Biochemist: The target is large ribosomal subunit protein uL22: MMEVTAKLRGAAISAQKARLVADLIRGKSVAHALNILNFSNKKAAVLVKKALESAIANAEHNNSLDVDDLKVSTIYVDEGMSLKRIMPRAKGRADRITKRTCHITVKVGV

The starting antibody Fv is: VH: QVQLVQSGAEVKKPGASVKVSCKASGYGSTSRDVHWVRQAPGQGLEWMGYIELMIGYIKYNEKFRGKATMTSDTSASTAYMELSSLRSDDTAVYYCARKLKGRTAMNYWGQGTTVTVSS VL: DIVMTQSPSTLSASVGDRVTITCKASQDINNKLAWYQQKPGKAPKLLISDATTLQSGVPSRFSGSGSGTEFTLTISSLQPDDFATYFCQQLRKYPDTFGQGTKLEIK

This is the structural model for those sequences.
Amino acid sequence: MMEVTAKLRGAAISAQKARLVADLIRGKSVAHALNILNFSNKKAAVLVKKALESAIANAEHNNSLDVDDLKVSTIYVDEGMSLKRIMPRAKGRADRITKRTCHITVKVGV
Amino acid sequence: QVQLVQSGAEVKKPGASVKVSCKASGYGSTSRDVHWVRQAPGQGLEWMGYIELMIGYIKYNEKFRGKATMTSDTSASTAYMELSSLRSDDTAVYYCARKLKGRTAMNYWGQGTTVTVSS
Amino acid sequence: DIVMTQSPSTLSASVGDRVTITCKASQDINNKLAWYQQKPGKAPKLLISDATTLQSGVPSRFSGSGSGTEFTLTISSLQPDDFATYFCQQLRKYPDTFGQGTKLEIK
């Protein structure tokens, strides 16, 4: 089976949140996966969709594989760097925020 | 039985637009992708791209990006292609075509829609 | 884009003749080639997929061969119904380009 890979590095979402969405689409047809992601209101779905769309574009560009024939054969999420930020709040207060990132890897094949 | 039925012939003036429809019907062994192919008078065939009917995913041949806009109506199982800013060299027969699922070649073709652009 | 070049552009032959049409690709397309028959005023009809696979309902006198960059369509014994224009199409890499066509004229 021919697989085509795409990776979204440094996605601005925690790996834990991205994995929940990734688990929904693992092993599904790409059309089904896109439907799930399109109707999700989660931020992680947007990022997983971006990774999936990159994999689809690679498959179509390099192998003439139509979207209707593809499935999500592999998807996994690695933890990325974390960044600490200060977020202003109501007068006189500020929160410390950790901005987590992840790397989303998607492989599609027939 | 798989069928692709296209809208009727159109005569347009330069600068106008036209929207060609392709209604897909038939059994579930067919890919949901609808491909568009054009053929200018006395010329060969040119692949224009495809649209997946259920979610509206589109792959354009870059030659036609900006000239052609593909859309779909999922509830009607219909693909549309709109040609904008028509010129005389857009005169052609426009076909829609579908594949069997898991195949690359186009097994089923619409009857064609003739678009004539004349001044 | 992958350029598909057919030869000849026009071919005249008699009923019963063996006819060969060639299609050359500008780069390796493996076996991702289809052959279509088109009669005047009609949509193309798929004859052969994946270079050699005869489609259901297509007469066995049609055959395809080749791989890589050179492909042939052969009609072993030409029939009156076979006059048409024949197109190859590569399906290896988008855009899925067609050859310019070969018009087969039957005497």
């Amino acid at each position: 089976m021919m697989e085509v890979t795409a990776k979204l590095r440094g996605a601005a979402i925690s790996a834990q949140k991205a994995r929940l969405v990734a688990d929904l689409i693992r092993g599904k047809s790409v059309a089904h996966a896109l439907n799930i992601l399109n109707f999700s209101n989660k931020k992680a779905a947007v990022l997983v969709k971006k990774a999936l769309e990159s994999a689809i574009a690679n498959a179509e560009h390099n192998n003439s594989l139509d979207v209707d024939d593809l499935k999500v054969s592999t998807i996994y999420v690695d933890e990325g760097m974390s960044l600490k930020r200060i977020m202003p709040r109501a007068k006189g207060r500020a929160d410390r925020i950790t901005k987590r990132t992840c790397h989303i890897t998607v492989k599609v094949g027939v | 039985q798989v069928q692709l039925v296209q809208s009727g012939a159109e005569v347009k003036k330069p600068g106008a637009s036209v929207k060609v429809s392709c209604k897909a019907s038939g059994y579930g062994s067919t890919s949901r992708d609808v491909h568009w192919v054009r053929q200018a008078p006395g010329q060969g065939l040119e692949w224009m791209g495809y649209i997946e009917l259920m979610i509206g995913y589109i792959k354009y041949n870059e030659k036609f990006r900006g000239k052609a806009t593909m859309t779909s109506d999922t509830s009607a199982s219909t693909a549309y292609m709109e040609l904008s800013s028509l010129r005389s060299d857009d005169t052609a027969v426009y076909y829609c075509a579908r594949k069997l699922k898991g195949r690359t070649a186009m097994n089923y073709w619409g009857q064609g829609t003739t678009v004539t652009v004349s001044s | 884009d992958i350029v598909m070049t057919q030869s000849p552009s026009t071919l005249s032959a008699s009923v019963g003749d063996r006819v060969t049409i060639t299609c050359k690709a500008s780069q390796d397309i493996n076996n991702k080639l289809a052959w279509y028959q088109q009669k005047p005023g009609k949509a193309p009809k798929l004859l052969i997929s994946d270079a050699t696979t005869l489609q259901s309902g297509v007469p066995s006198r049609f055959s395809g061969s080749g791989s890589g960059t050179e492909f042939t369509l052969t009609i072993s014994s030409l029939q009156p119904d076979d006059f048409a224009t024949y197109f190859c199409q590569q399906l290896r890499k988008y855009p899925d380009t067609f050859g310019q066509g070969t018009k087969l004229e039957i005497k």

Structural biologist: All structures and binding changes here come from computational prediction, not laboratory measurement.

Biochemist: Numbering each chain sequentially, what does heavy-chain p.Gly102Ser do?

Structural biologist: It is predicted to destabilize the complex greatly. The glycine backbone hydrogen-bonds to target Asp69, while the serine variant has no reliable pose. This particular binding arrangement may need glycine's flexibility or small size.

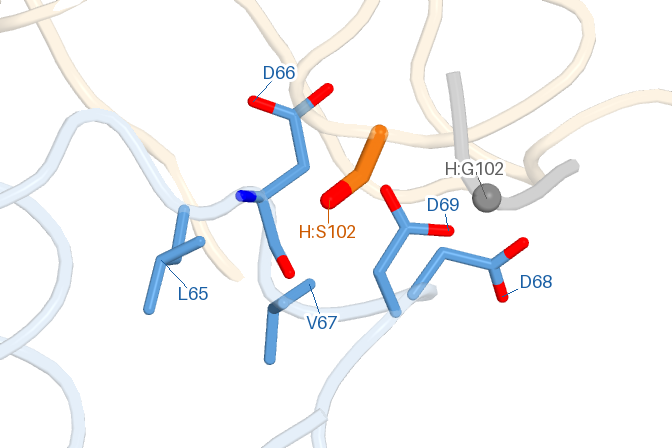
Heavy-chain p.Gly102Ser laid onto the reference pose, with the old residue gray, the new orange and target Leu65 through Asp69 blue. Throughout, dashed lines are the polar contacts of just the one model drawn; a bond that most other predictions lack is treated as absent in the text.

Biochemist: What about heavy-chain p.Tyr50Phe?

Structural biologist: Strong destabilization is predicted. Tyrosine rests against target Asp66 and Val67 and hydrogen-bonds to Glu60 and the Val67 backbone. With phenylalanine the antibody cannot be placed confidently, suggesting that the hydroxyl matters.

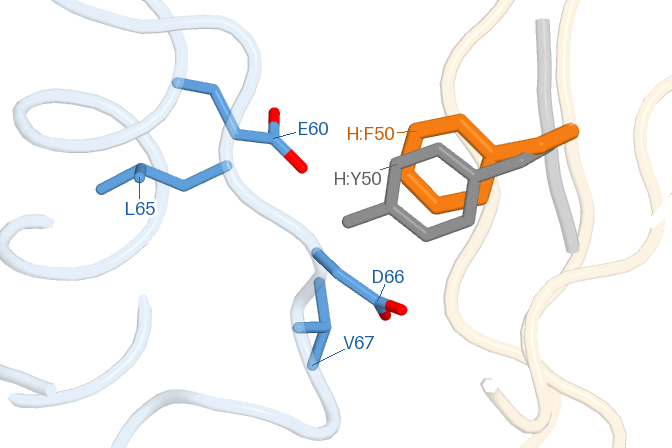
Heavy-chain p.Tyr50Phe beside target Glu60, Asp66 and Val67.

Biochemist: And heavy-chain p.Ile55Val + light-chain p.Lys93Ser?

Structural biologist: Together they are predicted to destabilize the complex severely. The isoleucine contacts target Leu34 and Asn35; the lysine meets target His61 and bonds through its backbone to Ser64. The variant's pose is uncertain, and this pairing cannot separate the mutations' effects.

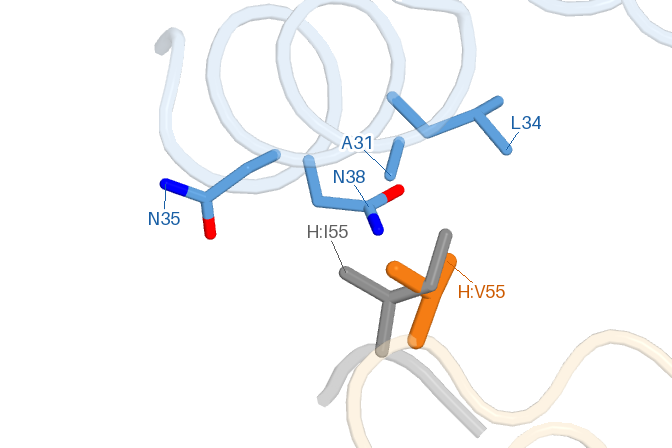
Heavy-chain p.Ile55Val near target Leu34 and Asn35.

Biochemist: How does light-chain p.Tyr94Phe fare?

Structural biologist: It is expected to destabilize the complex sharply. Tyrosine lies against target Glu60, Ser64 and Leu65, hydrogen-bonding to Asp66 and, through its backbone, Ser64. Phenylalanine yields no dependable pose, plausibly because it cannot donate a hydrogen bond to a carboxylate.

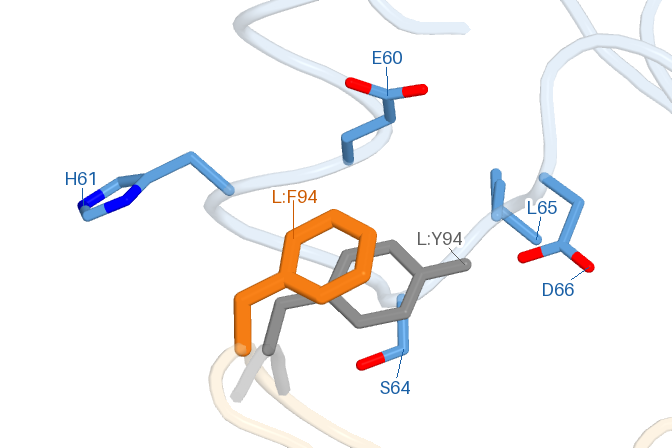
Light-chain p.Tyr94Phe on the reference pose, with target Glu60, Ser64 and Asp66.

Biochemist: What happens with heavy-chain p.Thr104Leu?

Structural biologist: This mutation is predicted to stabilize the complex greatly, and the variant becomes the reference. Threonine, in CDR-H3, has no consistent target contact; leucine reaches target His61, probably helped by its longer nonpolar side chain.

The pose also shifts. Heavy-chain Glu52 gains packing against target Asp68, and heavy-chain Ile55 against target Val67, while heavy-chain Arg32 loses its backbone bond to target Asp68. Heavy-chain Asp33 stops packing against target Asp66 and trades one acidic neighbour, Asp68, for another, Glu60.

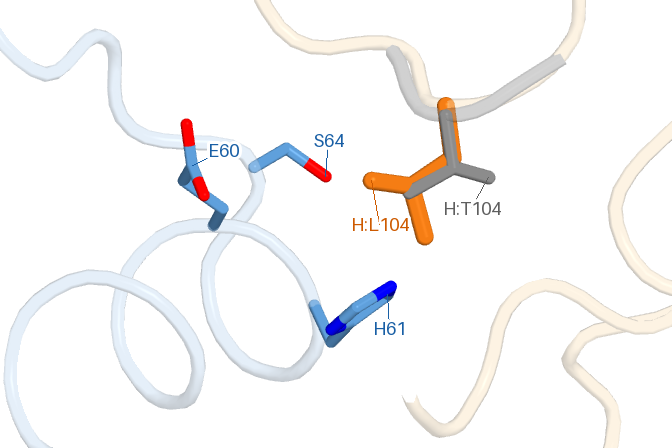
Heavy-chain p.Thr104Leu with target Glu60, His61 and Ser64, the old binder laid onto the new pose.

Biochemist: From that reference, what does light-chain p.Arg92Tyr do?

Structural biologist: The prediction is a large destabilization. Arginine, in CDR-L3, now hydrogen-bonds to target Asn62. Tyrosine leaves the pose unresolved; its rigid ring may be unable to reproduce that bond.

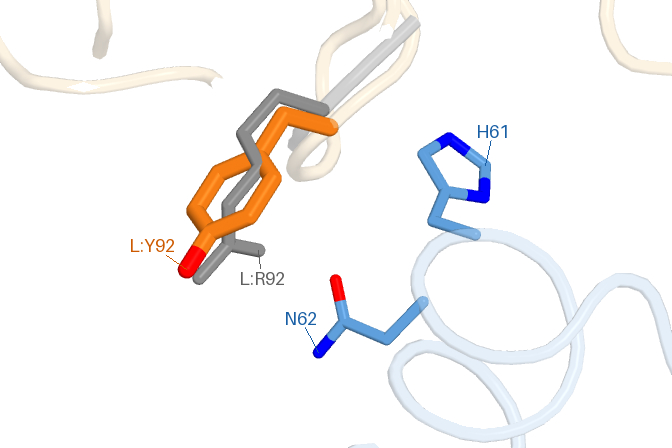
Light-chain p.Arg92Tyr beside target His61 and Asn62.

Biochemist: And light-chain p.Tyr94Phe in this background?

Structural biologist: Again it is predicted to destabilize the complex strongly. Tyrosine now contacts target Ala57, Glu60 and His61, hydrogen-bonding to Glu60. Phenylalanine gives no trustworthy placement, so the hydroxyl seems important in both arrangements.

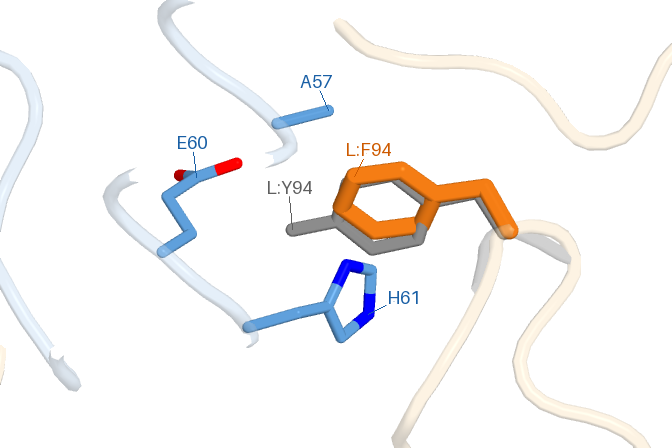
Light-chain p.Tyr94Phe on the reference pose, with target Ala57, Glu60 and His61.

Biochemist: What about heavy-chain p.Ser31Lys + light-chain p.Arg92Leu?

Structural biologist: The pair greatly destabilizes the modelled complex, leaving no clear pose. The serine hydrogen-bonds to target Asp66 and the arginine to target Asn62. Disrupting either bond could contribute.

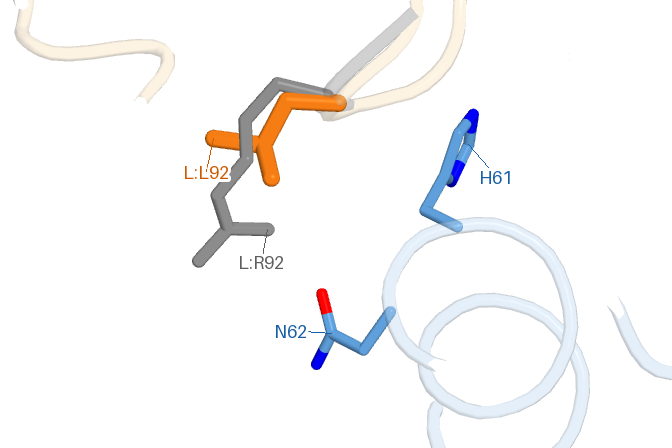
Light-chain p.Arg92Leu on the reference pose, with target His61 and Asn62.

Biochemist: How does heavy-chain p.Ile55Val do alone?

Structural biologist: It is predicted to destabilize the complex severely. Isoleucine, in CDR-H2, sits against Ala31 and Val67, both in target helices. Valine's contacts are uncertain, but with one carbon fewer it may underfill this nonpolar patch.

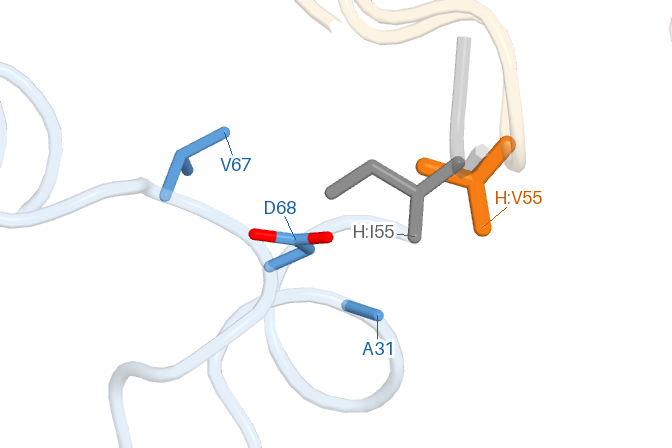
Heavy-chain p.Ile55Val on the reference pose, with target Ala31, Val67 and Asp68.

Biochemist: And heavy-chain p.Tyr57Leu?

Structural biologist: Major destabilization is expected. Tyrosine covers target Leu34, Glu53, Ile56 and Val67 and hydrogen-bonds to Glu53. Leucine produces no convincing pose, perhaps because it offers neither the broad ring nor the hydroxyl.

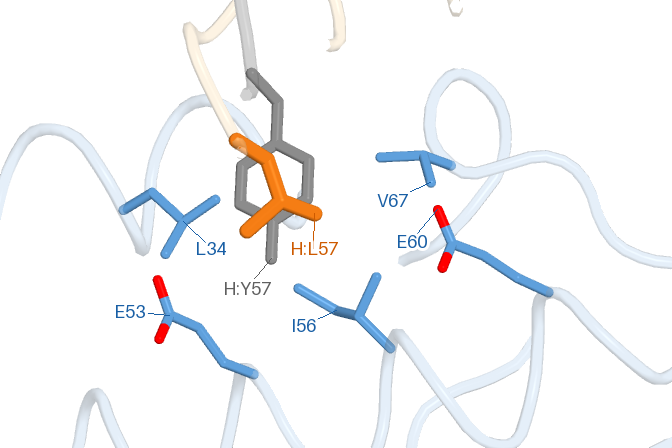
Heavy-chain p.Tyr57Leu among target Leu34, Glu53, Ile56 and Val67.

Biochemist: What does light-chain p.Arg92Leu do by itself?

Structural biologist: It is enough to destabilize the predicted complex greatly. The pose is unreliable, and leucine's side chain cannot replace arginine's hydrogen bond to target Asn62. As with tyrosine, losing a long, charged donor may be the cause.

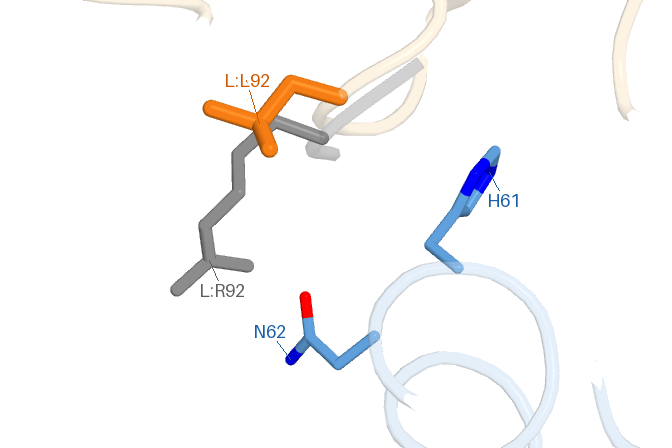
Light-chain p.Arg92Leu near target His61 and Asn62.

Biochemist: What about light-chain p.Asp96Phe?

Structural biologist: The complex is predicted to be strongly destabilized. Aspartate hydrogen-bonds to target His61, whereas the variant has no settled placement. A bulky nonpolar ring probably suits this polar contact poorly.

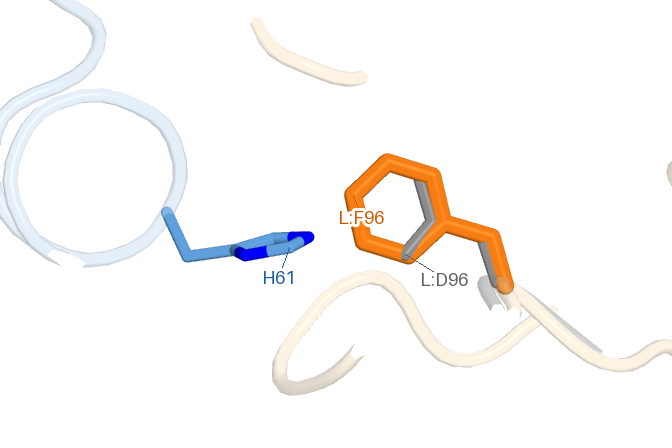
Light-chain p.Asp96Phe on the reference pose, with target His61.

Biochemist: How does heavy-chain p.Asp33Asn + p.Met54Lys fare?

Structural biologist: The pair is predicted to stabilize the complex, and both mutations join the reference. Aspartate, in CDR-H1, sits near the like charges of target Glu60 and Asp66; neutral asparagine just grazes Glu60 and Val67. Lysine contacts target Asp68, as methionine does, and heavy-chain Leu104 gains contact with target Ser64. A less negative binder plausibly suits this acidic surface, though neither mutation can be credited alone.

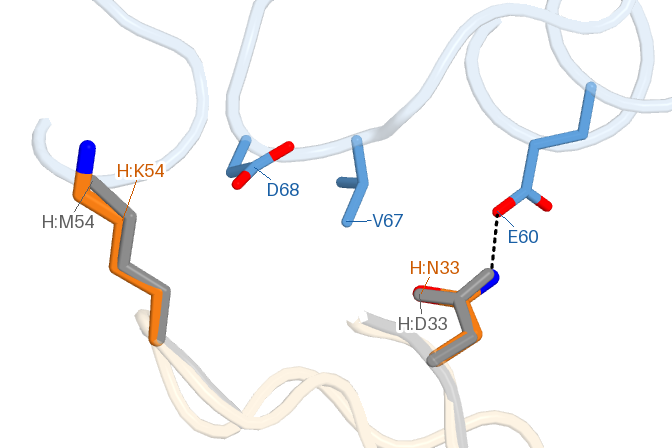
Heavy-chain p.Asp33Asn + p.Met54Lys with target Glu60, Val67 and Asp68.

Biochemist: And heavy-chain p.Tyr57Pro?

Structural biologist: It destabilizes the computed complex greatly. Proline keeps no steady contact, giving up tyrosine's packing and its bond to target Glu53, and may also distort the loop. The pose moves, breaking heavy-chain Ser31's hydrogen bond to target Asp66, heavy-chain Arg32's salt bridge to target Asp68 and heavy-chain Tyr50's packing against target Glu60.

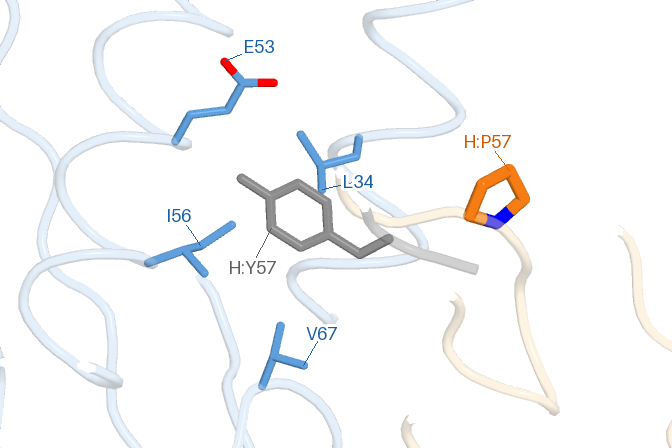
Heavy-chain p.Tyr57Pro among target Leu34, Glu53, Ile56 and Val67.

Biochemist: What happens with heavy-chain p.Glu52Asn?

Structural biologist: Stabilization is predicted, making this variant the reference. Glutamate lies against target Val67 and Asp68, bringing two negative charges close. Asparagine keeps both contacts and hydrogen-bonds to Asp68, apparently turning repulsion into attraction.

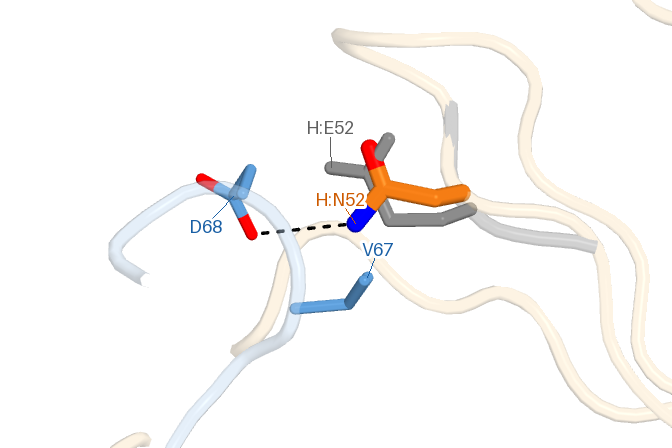
Heavy-chain p.Glu52Asn beside target Val67 and Asp68.

Biochemist: What does heavy-chain p.Gly102Ser do in this background?

Structural biologist: Predicted stability is essentially unchanged, so the reference keeps glycine. Either residue only brushes target Ser64. Glycine no longer bonds to target Asp69, which may explain why serine is now tolerated.

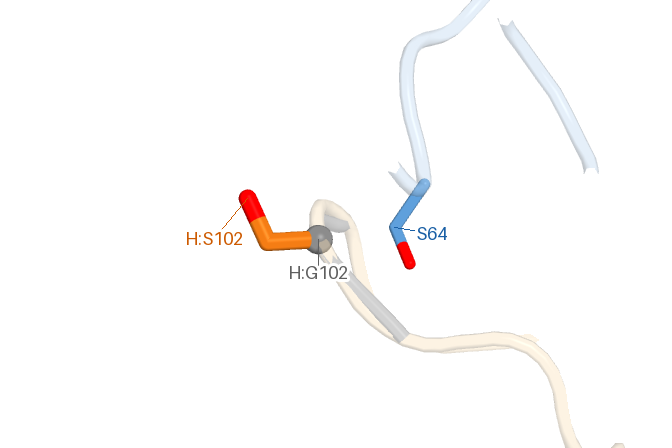
Heavy-chain p.Gly102Ser near target Ser64.

Biochemist: Which variant ranks highest overall?

Structural biologist: Heavy-chain p.Asp33Asn + p.Glu52Asn + p.Met54Lys + p.Thr104Leu, predicted to stabilize the complex greatly relative to the start, with a confidently modelled interface. Its sequence is: VH: QVQLVQSGAEVKKPGASVKVSCKASGYGSTSRNVHWVRQAPGQGLEWMGYINLKIGYIKYNEKFRGKATMTSDTSASTAYMELSSLRSDDTAVYYCARKLKGRLAMNYWGQGTTVTVSS VL: DIVMTQSPSTLSASVGDRVTITCKASQDINNKLAWYQQKPGKAPKLLISDATTLQSGVPSRFSGSGSGTEFTLTISSLQPDDFATYFCQQLRKYPDTFGQGTKLEIK

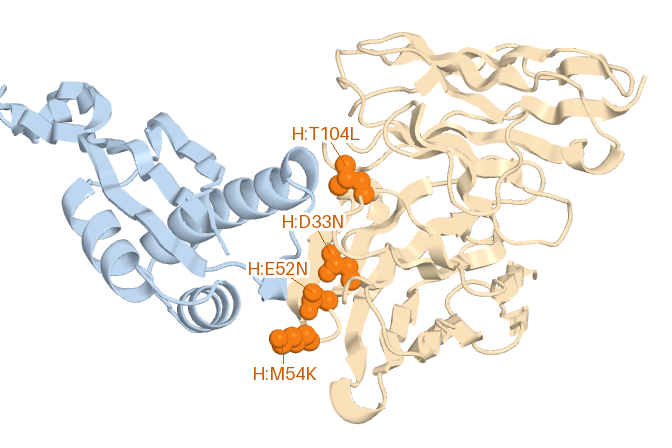
The whole final complex, target pale blue and binder pale orange, with side chains that differ from the start as orange spheres.

Biochemist: So what does this target want from a binder?

Structural biologist: The predictions favor hydrogen-bond donors and positive charge facing its acidic residues. Heavy-chain Ser31 bonds to target Asp66, heavy-chain Asn33 to target Glu60 and heavy-chain Asn52 to target Asp68, which heavy-chain Lys54 also touches. Heavy-chain Lys101 forms salt bridges with target Asp66 and Asp69.

They also favor tyrosines that both pack and hydrogen-bond: heavy-chain Tyr50 and light-chain Tyr94 at target Glu60, and heavy-chain Tyr57 at target Glu53. Sizeable aliphatic side chains suit heavy-chain positions 55 and 104, while light-chain Arg92 and Asp96 supply polar partners for target Asn62 and His61, respectively.

They argue against placing carboxylates beside the target's acidic residues, removing those tyrosines' hydroxyls or rings, shortening heavy-chain Ile55, or replacing the light-chain polar partners with nonpolar or aromatic side chains.